Client: The target is a response regulatory domain-containing protein.

Target sequence: MRSLKVLILEDNPFQLMVLHQMLNAFRIFDVLTAESVDCARESLLRRGAIDVAICDLYMEGASGQELIRELALERKAAALIILSAAAPPVVERAARVARSQGLRVLGCLSKPVTIGALGQLLGAFELQQISADGANAD

Starting binder: GLTKEEAERKLEKMLRDLYEGIEQFIQFLKELLEEADKEEEEAESEEEREEAEEFREIIRRVFKKGLEFMKREAKKIEEFAKNN

Computed backbone of the complex, before any changes:
């Protein structure tokens, strides 16, 4: 099984570091990190398409929705995980909008993110891409 | 530049982000250690014991990287405070 390429968009550098290390704990090492939408755009331009985007919905001075729309229109990501501290109805509306733009939304994660919640969504993605005996990758 | 009030407000945010980051990192490490303990207790073959040891080594690397990151961010906060 090839390693997943994941982009994380999060403007809080500490949360970004924690998310990055959570992915490493799942043995996912091909990780692009971005503290801003502009940074994410540059990474995608230089590095190409990714498997999963983990996007914070609301950041200071910018909306993660801009990047989500671009990921959908340019087909730069196979799947999306929405990350937010916002109330569940707000997050679900953002997910519906992303899906209407043609982007596969694996799920939404409340902050603070736990390793278990992230693992469930990543496991679901891998299972759908490849038939497996139900064992998760180490 | 920043006004005194703007600098104080920005410093408060930087410190709050640092403290919240440390708390989240500790909770994350606790979750990893609990999983490592379970893998070690449940290992029955030599291969499973080797995998459990590899997982503990991953946790050690995670801790080291997180600690180095926290030190760098704390230094940025210190430098901001000295300049404002």
């Amino acid at each position: 099984m090839r390693s997943l390429k994941v982009l994380i968009l999060e403007d809080n550098p500490f949360q970004l570091m924690v998310l990055h290390q959570m992915l490493n704990a799942f043995r996912i090492f091909d990780v692009l990190t971005a503290e801003s939408v502009d940074c994410a755009r540059e990474s995608l331009l230089r590095r190409g398409a990714i498997d999963v985007a983990i996007c914070d919905l609301y950041m200071e001075g910018a909306s993660g929705q801009e990047l989500i729309r671009e990921l959908a229109l340019e087909r730069k990501a196979a799947a999306l995980i929405i990350l937010s501290a916002a109330a569940p109805p707000v997050v679900e509306r953002a997910a519906r909008v992303a899906r209407s733009q043609g982007l596969r939304v694996l799920g939404c994660l409340s902050k603070p993110v736990t390793i278990g919640a992230l693992g469930q969504l990543l496991g679901a993605f891998e299972l759908q891409q490849i038939s497996a005996d139900g064992a998760n990758a180490d | 530049g920043l006004t005194k009030e703007e600098a104080e407000r920005k410093l408060e945010k930087m410190l709050r982000d640092l403290y919240e980051g440390i708390e989240q990192f500790i909770q994350f490490l606790k979750e990893l250690l609990e999983e490592a303990d379970k893998e070690e207790e449940e290992a029955e073959s030599e291969e499973e014991r080797e995998e459990a040891e590899e997982f503990r080594e991953i946790i050690r690397r995670v801790f080291k990287k997180g600690l180095e990151f926290m030190k760098r961010e704390a230094k940025k906060i210190e430098e901001f405070a000295k300049n404002n």

Consultant: All structures and binding outcomes here are computed predictions, not measurements.

Client: The first trial is F28Y. Binder Phe28, on helix 1, touches target Val18, Gln21, Met22 and Ile115. Is the change affinity-enhancing, affinity-reducing or neutral?

Consultant: Sharply affinity-reducing, as predicted. No reliable pose emerges, perhaps because the added hydroxyl suits this largely nonpolar patch poorly.

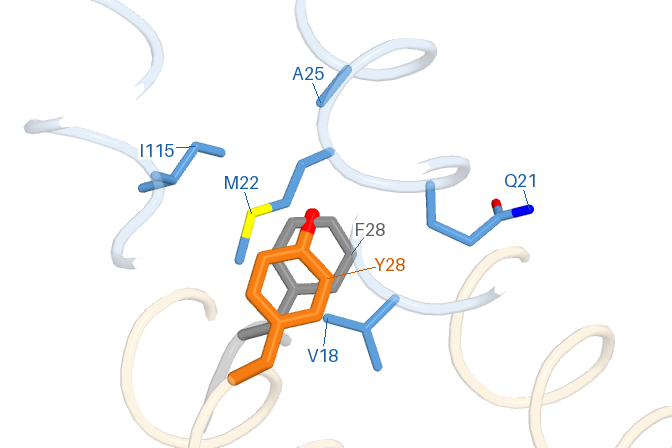
F28Y, old side chain gray and new orange, with target Val18, Gln21, Met22 and Ile115 in blue. Here and below, any dashes link polar atoms that lie close in one sampled model; only those that persist from model to model count as bonds in the text.

Client: F28M comes with G66K, where binder Gly66 on helix 2 grazes target Met17. True or false: binding changes very little.

Consultant: False; predicted binding deteriorates. Methionine keeps the ring's partners and lysine finds no stable one, while the binder shifts and loses helix 2 contacts. Either change could be responsible.

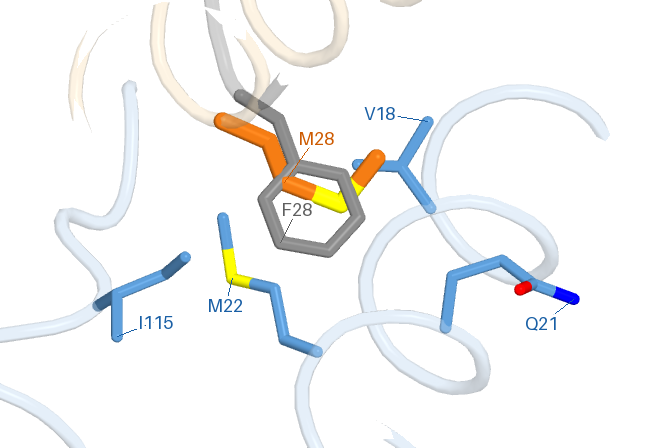
F28M beside target Val18, Gln21, Met22 and Ile115.

Client: F28Q replaces that same ring. True or false: the binder no longer binds as well.

Consultant: True, it is predicted to bind less well. Glutamine retains target Val18 and Met22 but loses Gln21 and Ile115, probably being too small and polar.

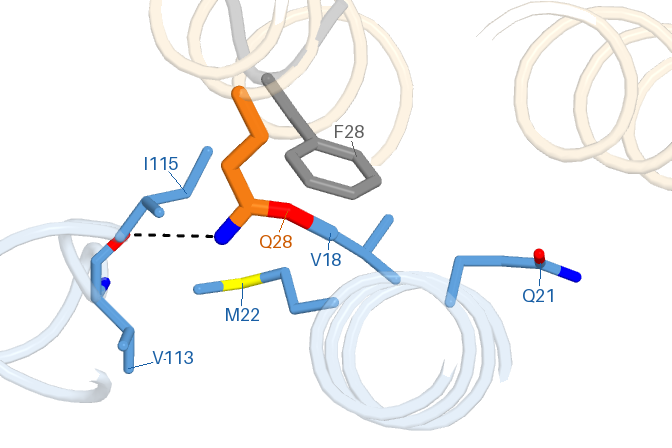
F28Q beside target Val18, Gln21, Met22 and Ile115.

Client: Binder Phe69, on helix 2, rests against target Pro13, Phe14 and Met17. How would you classify F69W?

Consultant: Predicted affinity falls steeply. There is no dependable pose, suggesting that the larger ring doesn't fit against this target helix.

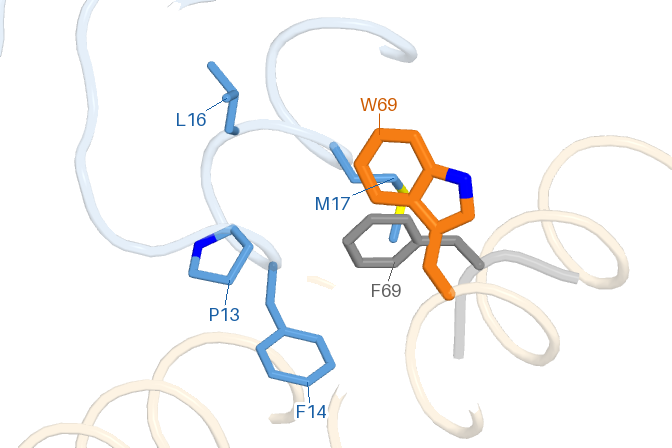
F69W beside target Pro13, Phe14 and Met17.

Client: F28G removes the side chain facing target Val18, Gln21, Met22 and Ile115. Does binding stay much the same?

Consultant: No, modelled binding deteriorates greatly, with no convincing pose. Glycine presumably leaves a gap and may loosen the helix.

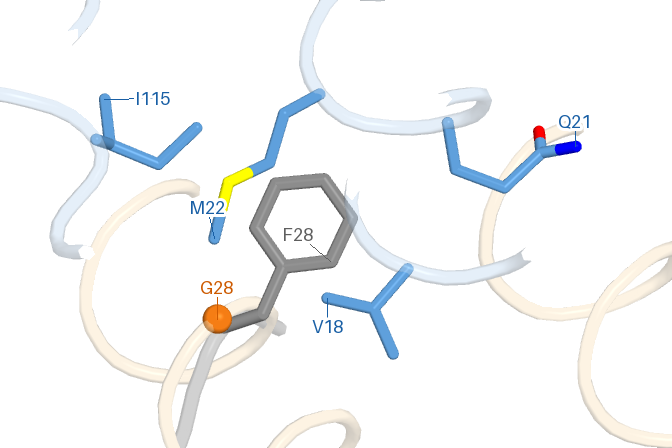
F28G beside target Val18, Gln21, Met22 and Ile115.

Client: Binder Leu32, on helix 1, touches target Ile115. Does L32H weaken binding?

Consultant: Yes, in the prediction. Histidine meets target Thr114 instead, and binder Phe28 loses target Gln21. A polar ring likely suits isoleucine less well. The starting sequence remains the working design.

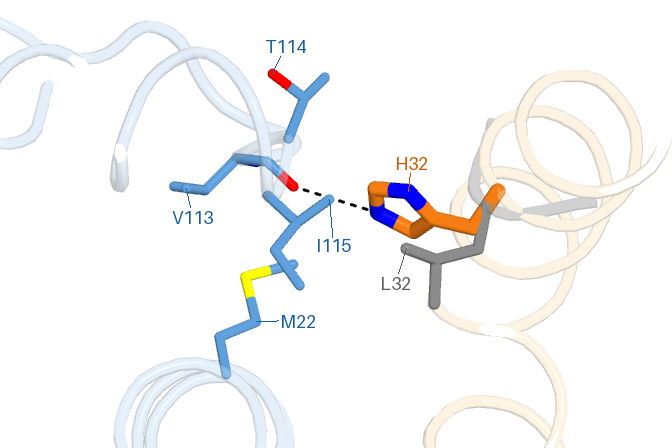
L32H near target Thr114 and Ile115, with the old binder laid onto the new pose.

Client: Binder Gln24, on helix 1, contacts Pro112 in a target loop. Does Q24H enhance affinity, reduce it or neither?

Consultant: It enhances predicted affinity and joins the working design. Histidine keeps target Pro112, adds Val18 and Val113, and hydrogen-bonds to the Val113 backbone. Its compact ring seems to bridge the target's helix and loop.

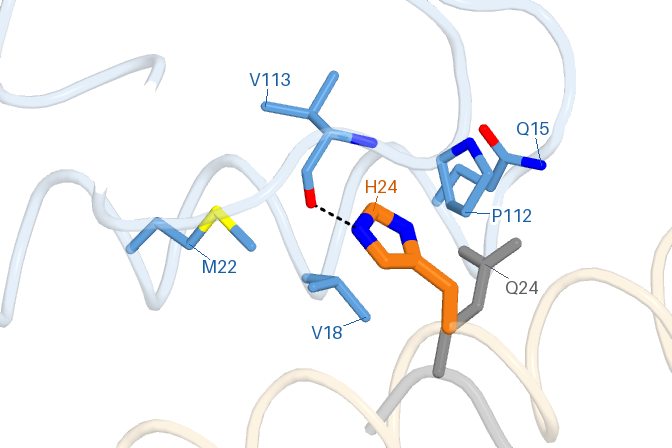
Q24H beside target Val18, Pro112 and Val113.

Client: H24W replaces that histidine, while F25M alters its neighbour, which touches target Met17 and Val18. True or false: little changes.

Consultant: False; computed binding is far weaker. Both positions keep their contacts, and tryptophan also reaches target Gln15, Leu19 and Met22. Crowding or the loss of binder Phe25's ring might be responsible; extra contacts don't guarantee improvement.

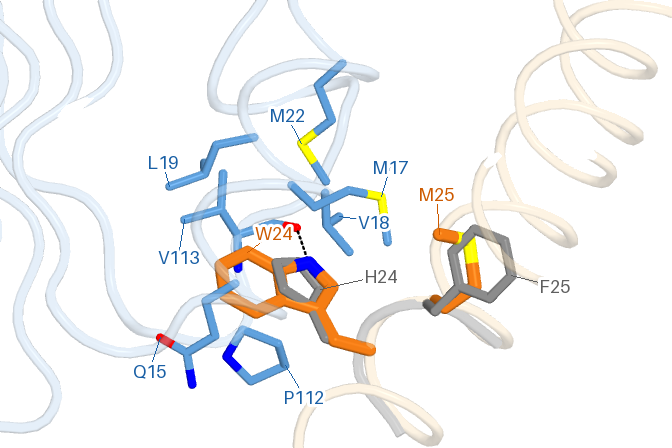
H24W and F25M beside target Met17, Val18, Pro112 and Val113.

Client: Binder Gln27, on helix 1, skims target Pro112, Val113 and Thr114. Is binding poorer with Q27W plus F69L, at the site facing target Pro13, Phe14 and Met17?

Consultant: Yes, it is expected to be. Tryptophan touches target Thr114 and leucine keeps phenylalanine's partners, but binder Asp17 loses target Asn12 and Phe14. The two effects can't be separated.

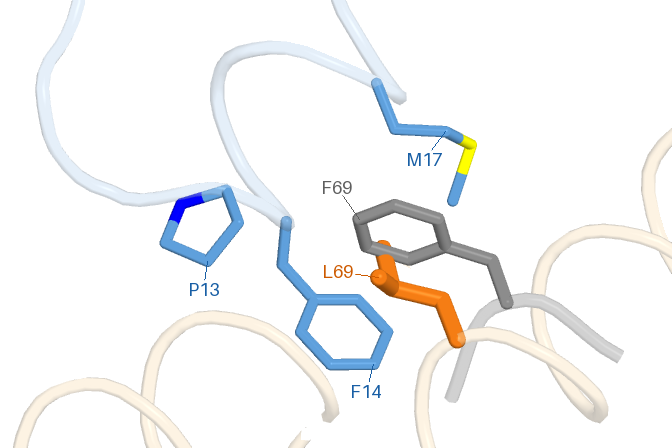
F69L beside target Pro13, Phe14 and Met17.

Client: Binder Glu73, on helix 2, leans on target Phe14. How does E73S classify?

Consultant: As reducing predicted affinity. Serine makes no lasting contact, probably because it is too short, and binder Asp17 also loses target Phe14, although binder Phe25 gains it.

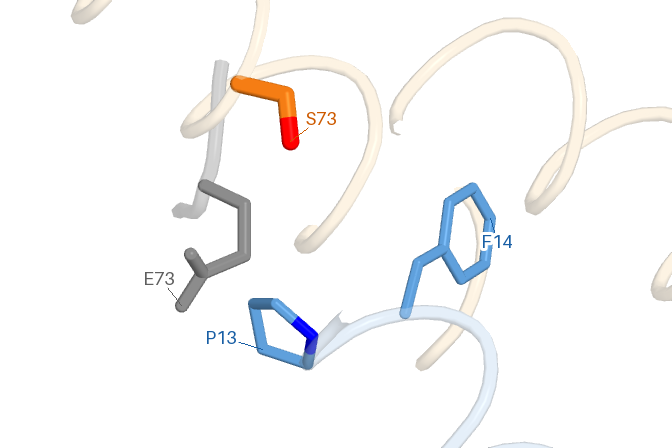
E73S near target Pro13 and Phe14.

Client: F69G removes the ring covering target Pro13, Phe14 and Met17. True or false: binding changes very little.

Consultant: True, as modelled. Glycine only brushes target Phe14, but binder Ile22 and Phe25 now meet that residue, which may compensate. The working design keeps Phe69.

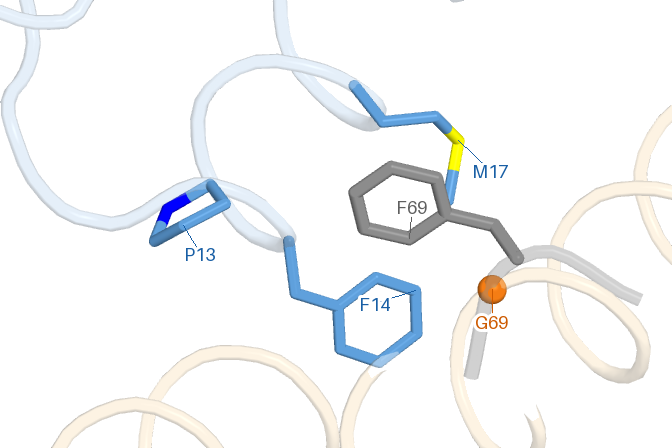
F69G near target Pro13, Phe14 and Met17.

Client: F28W enlarges the ring against target Val18, Gln21, Met22 and Ile115. Does the binder bind less well?

Consultant: Yes, far less well in the prediction. Its partners are unchanged, so contacts don't explain the drop. Tryptophan may be the wrong shape.

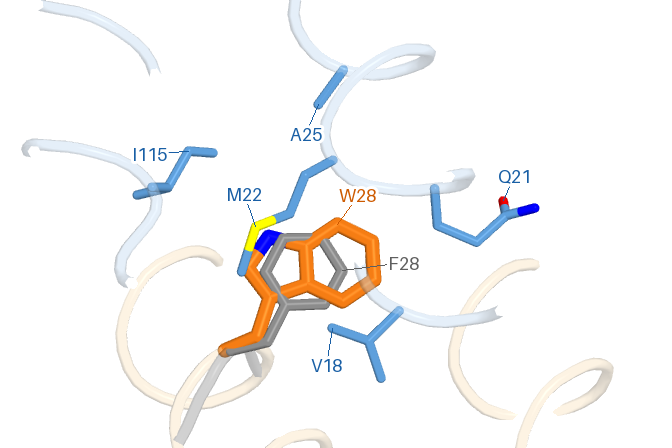
F28W beside target Val18, Gln21, Met22 and Ile115.

Client: On helix 1, binder Glu20 scarcely reaches target Asn12 and Gln15, and binder Gly21 grazes target Phe14. How would you classify E20I with G21N?

Consultant: Strongly affinity-reducing, by prediction. Neither new residue engages firmly, the pose moves, and binder Asp17 and Leu18 lose target Phe14. Glycine may permit a close approach, but neither change is tested alone.

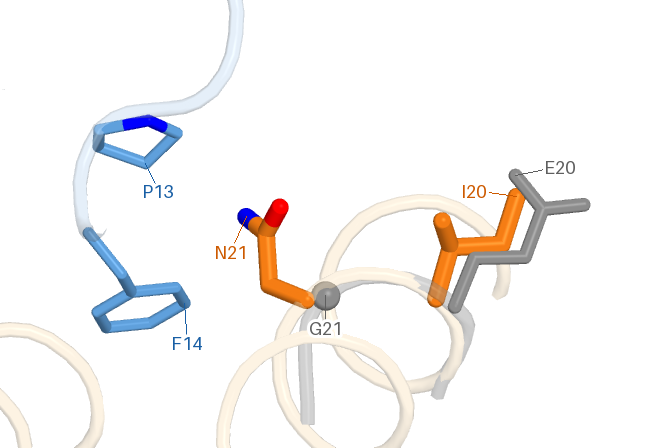
G21N and E20I near target Pro13 and Phe14, with the old binder laid onto the new pose.

Client: Binder Lys65, on helix 2, lies against target Gln21. True or false: K65N makes little difference.

Consultant: False; predicted binding improves, and the working design adopts it. Asparagine keeps that contact and adds a hydrogen bond to target Gln21. Pairing the amides plausibly outweighs losing the bond from binder Glu31 to the target's Ile115 backbone.

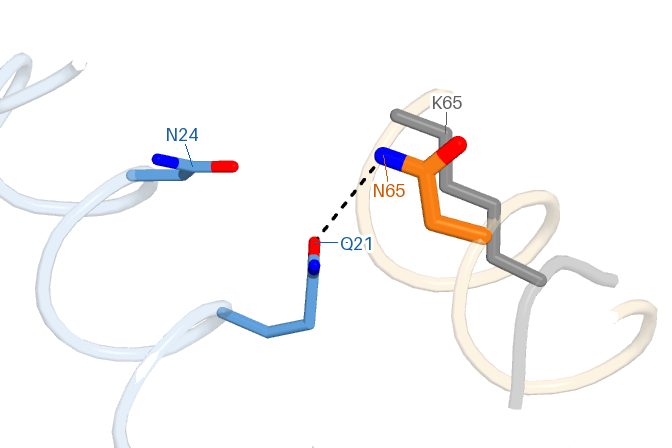
K65N beside target Gln21 and Asn24.

Client: Binder Phe25 spans target Met17 and Val18. With F25L, does binding fall below the working design's?

Consultant: Yes, modelled binding is weaker. Leucine holds target Val18 but loses Met17, suggesting that the ring's reach or shape matters.

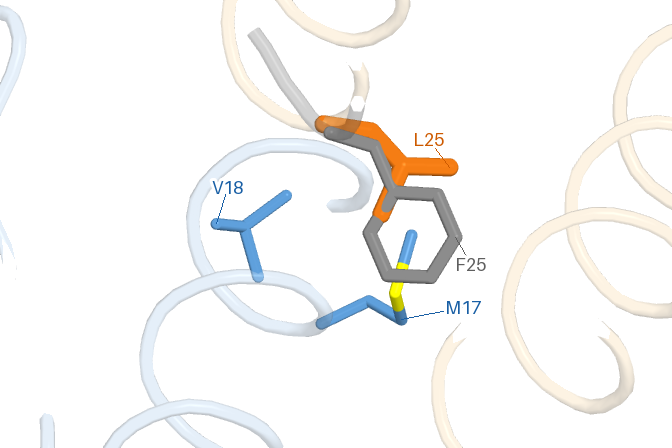
F25L beside target Met17 and Val18.

Client: Binder Leu18, on helix 1, touches target Phe14, and binder Val62, on helix 2, touches target Gln21. Are L18Y and V62I together enhancing, reducing or neutral?

Consultant: They enhance predicted affinity, and both are kept. Tyrosine sits against target Phe14, which gains binder Ile22 while losing binder Asp17 and Glu73. The longer binder Ile62 keeps target Gln21 and adds Ala25. Aromatic packing, fuller filling or both could explain the gain.

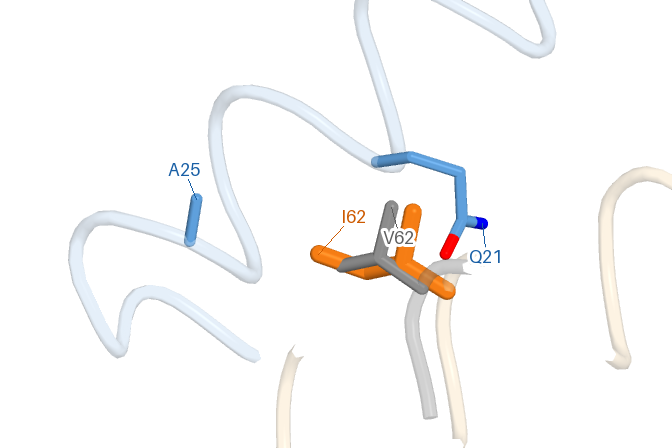
V62I beside target Gln21 and Ala25.

Client: Which design is best overall?

Consultant: The one carrying L18Y, Q24H, V62I and K65N. It is predicted to bind far better than the start, with a confidently modelled interface.

Final binder: GLTKEEAERKLEKMLRDYYEGIEHFIQFLKELLEEADKEEEEAESEEEREEAEEFREIIRRIFKNGLEFMKREAKKIEEFAKNN

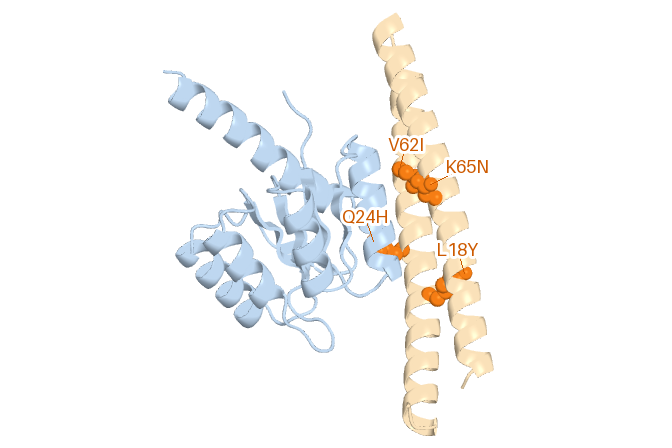
The final complex, target pale blue and binder pale orange, with side chains that differ from the start as orange spheres.

Client: What does this target want from a binder?

Consultant: The predictions favor closely fitted nonpolar packing along the target helix bearing Phe14, Met17, Val18 and Met22, extending to Ile115. Binder position 28 wants phenylalanine, since every replacement tried fares worse, and position 25 prefers it to leucine. Leucine beats histidine at 32.

They also favor compact hydrogen-bonding residues: binder His24 for the target's Val113 backbone, and binder Asn65 for target Gln21. Binder Tyr18 and Ile62 are supported as a pair.

In the binder, the predictions argue against serine at 73 and tryptophan at 28 or 69, although position 69 tolerates losing its ring altogether. Tryptophan at 24 or 27, Lys66, and Ile20 with Asn21 also look unfavorable, but appear only in combined changes.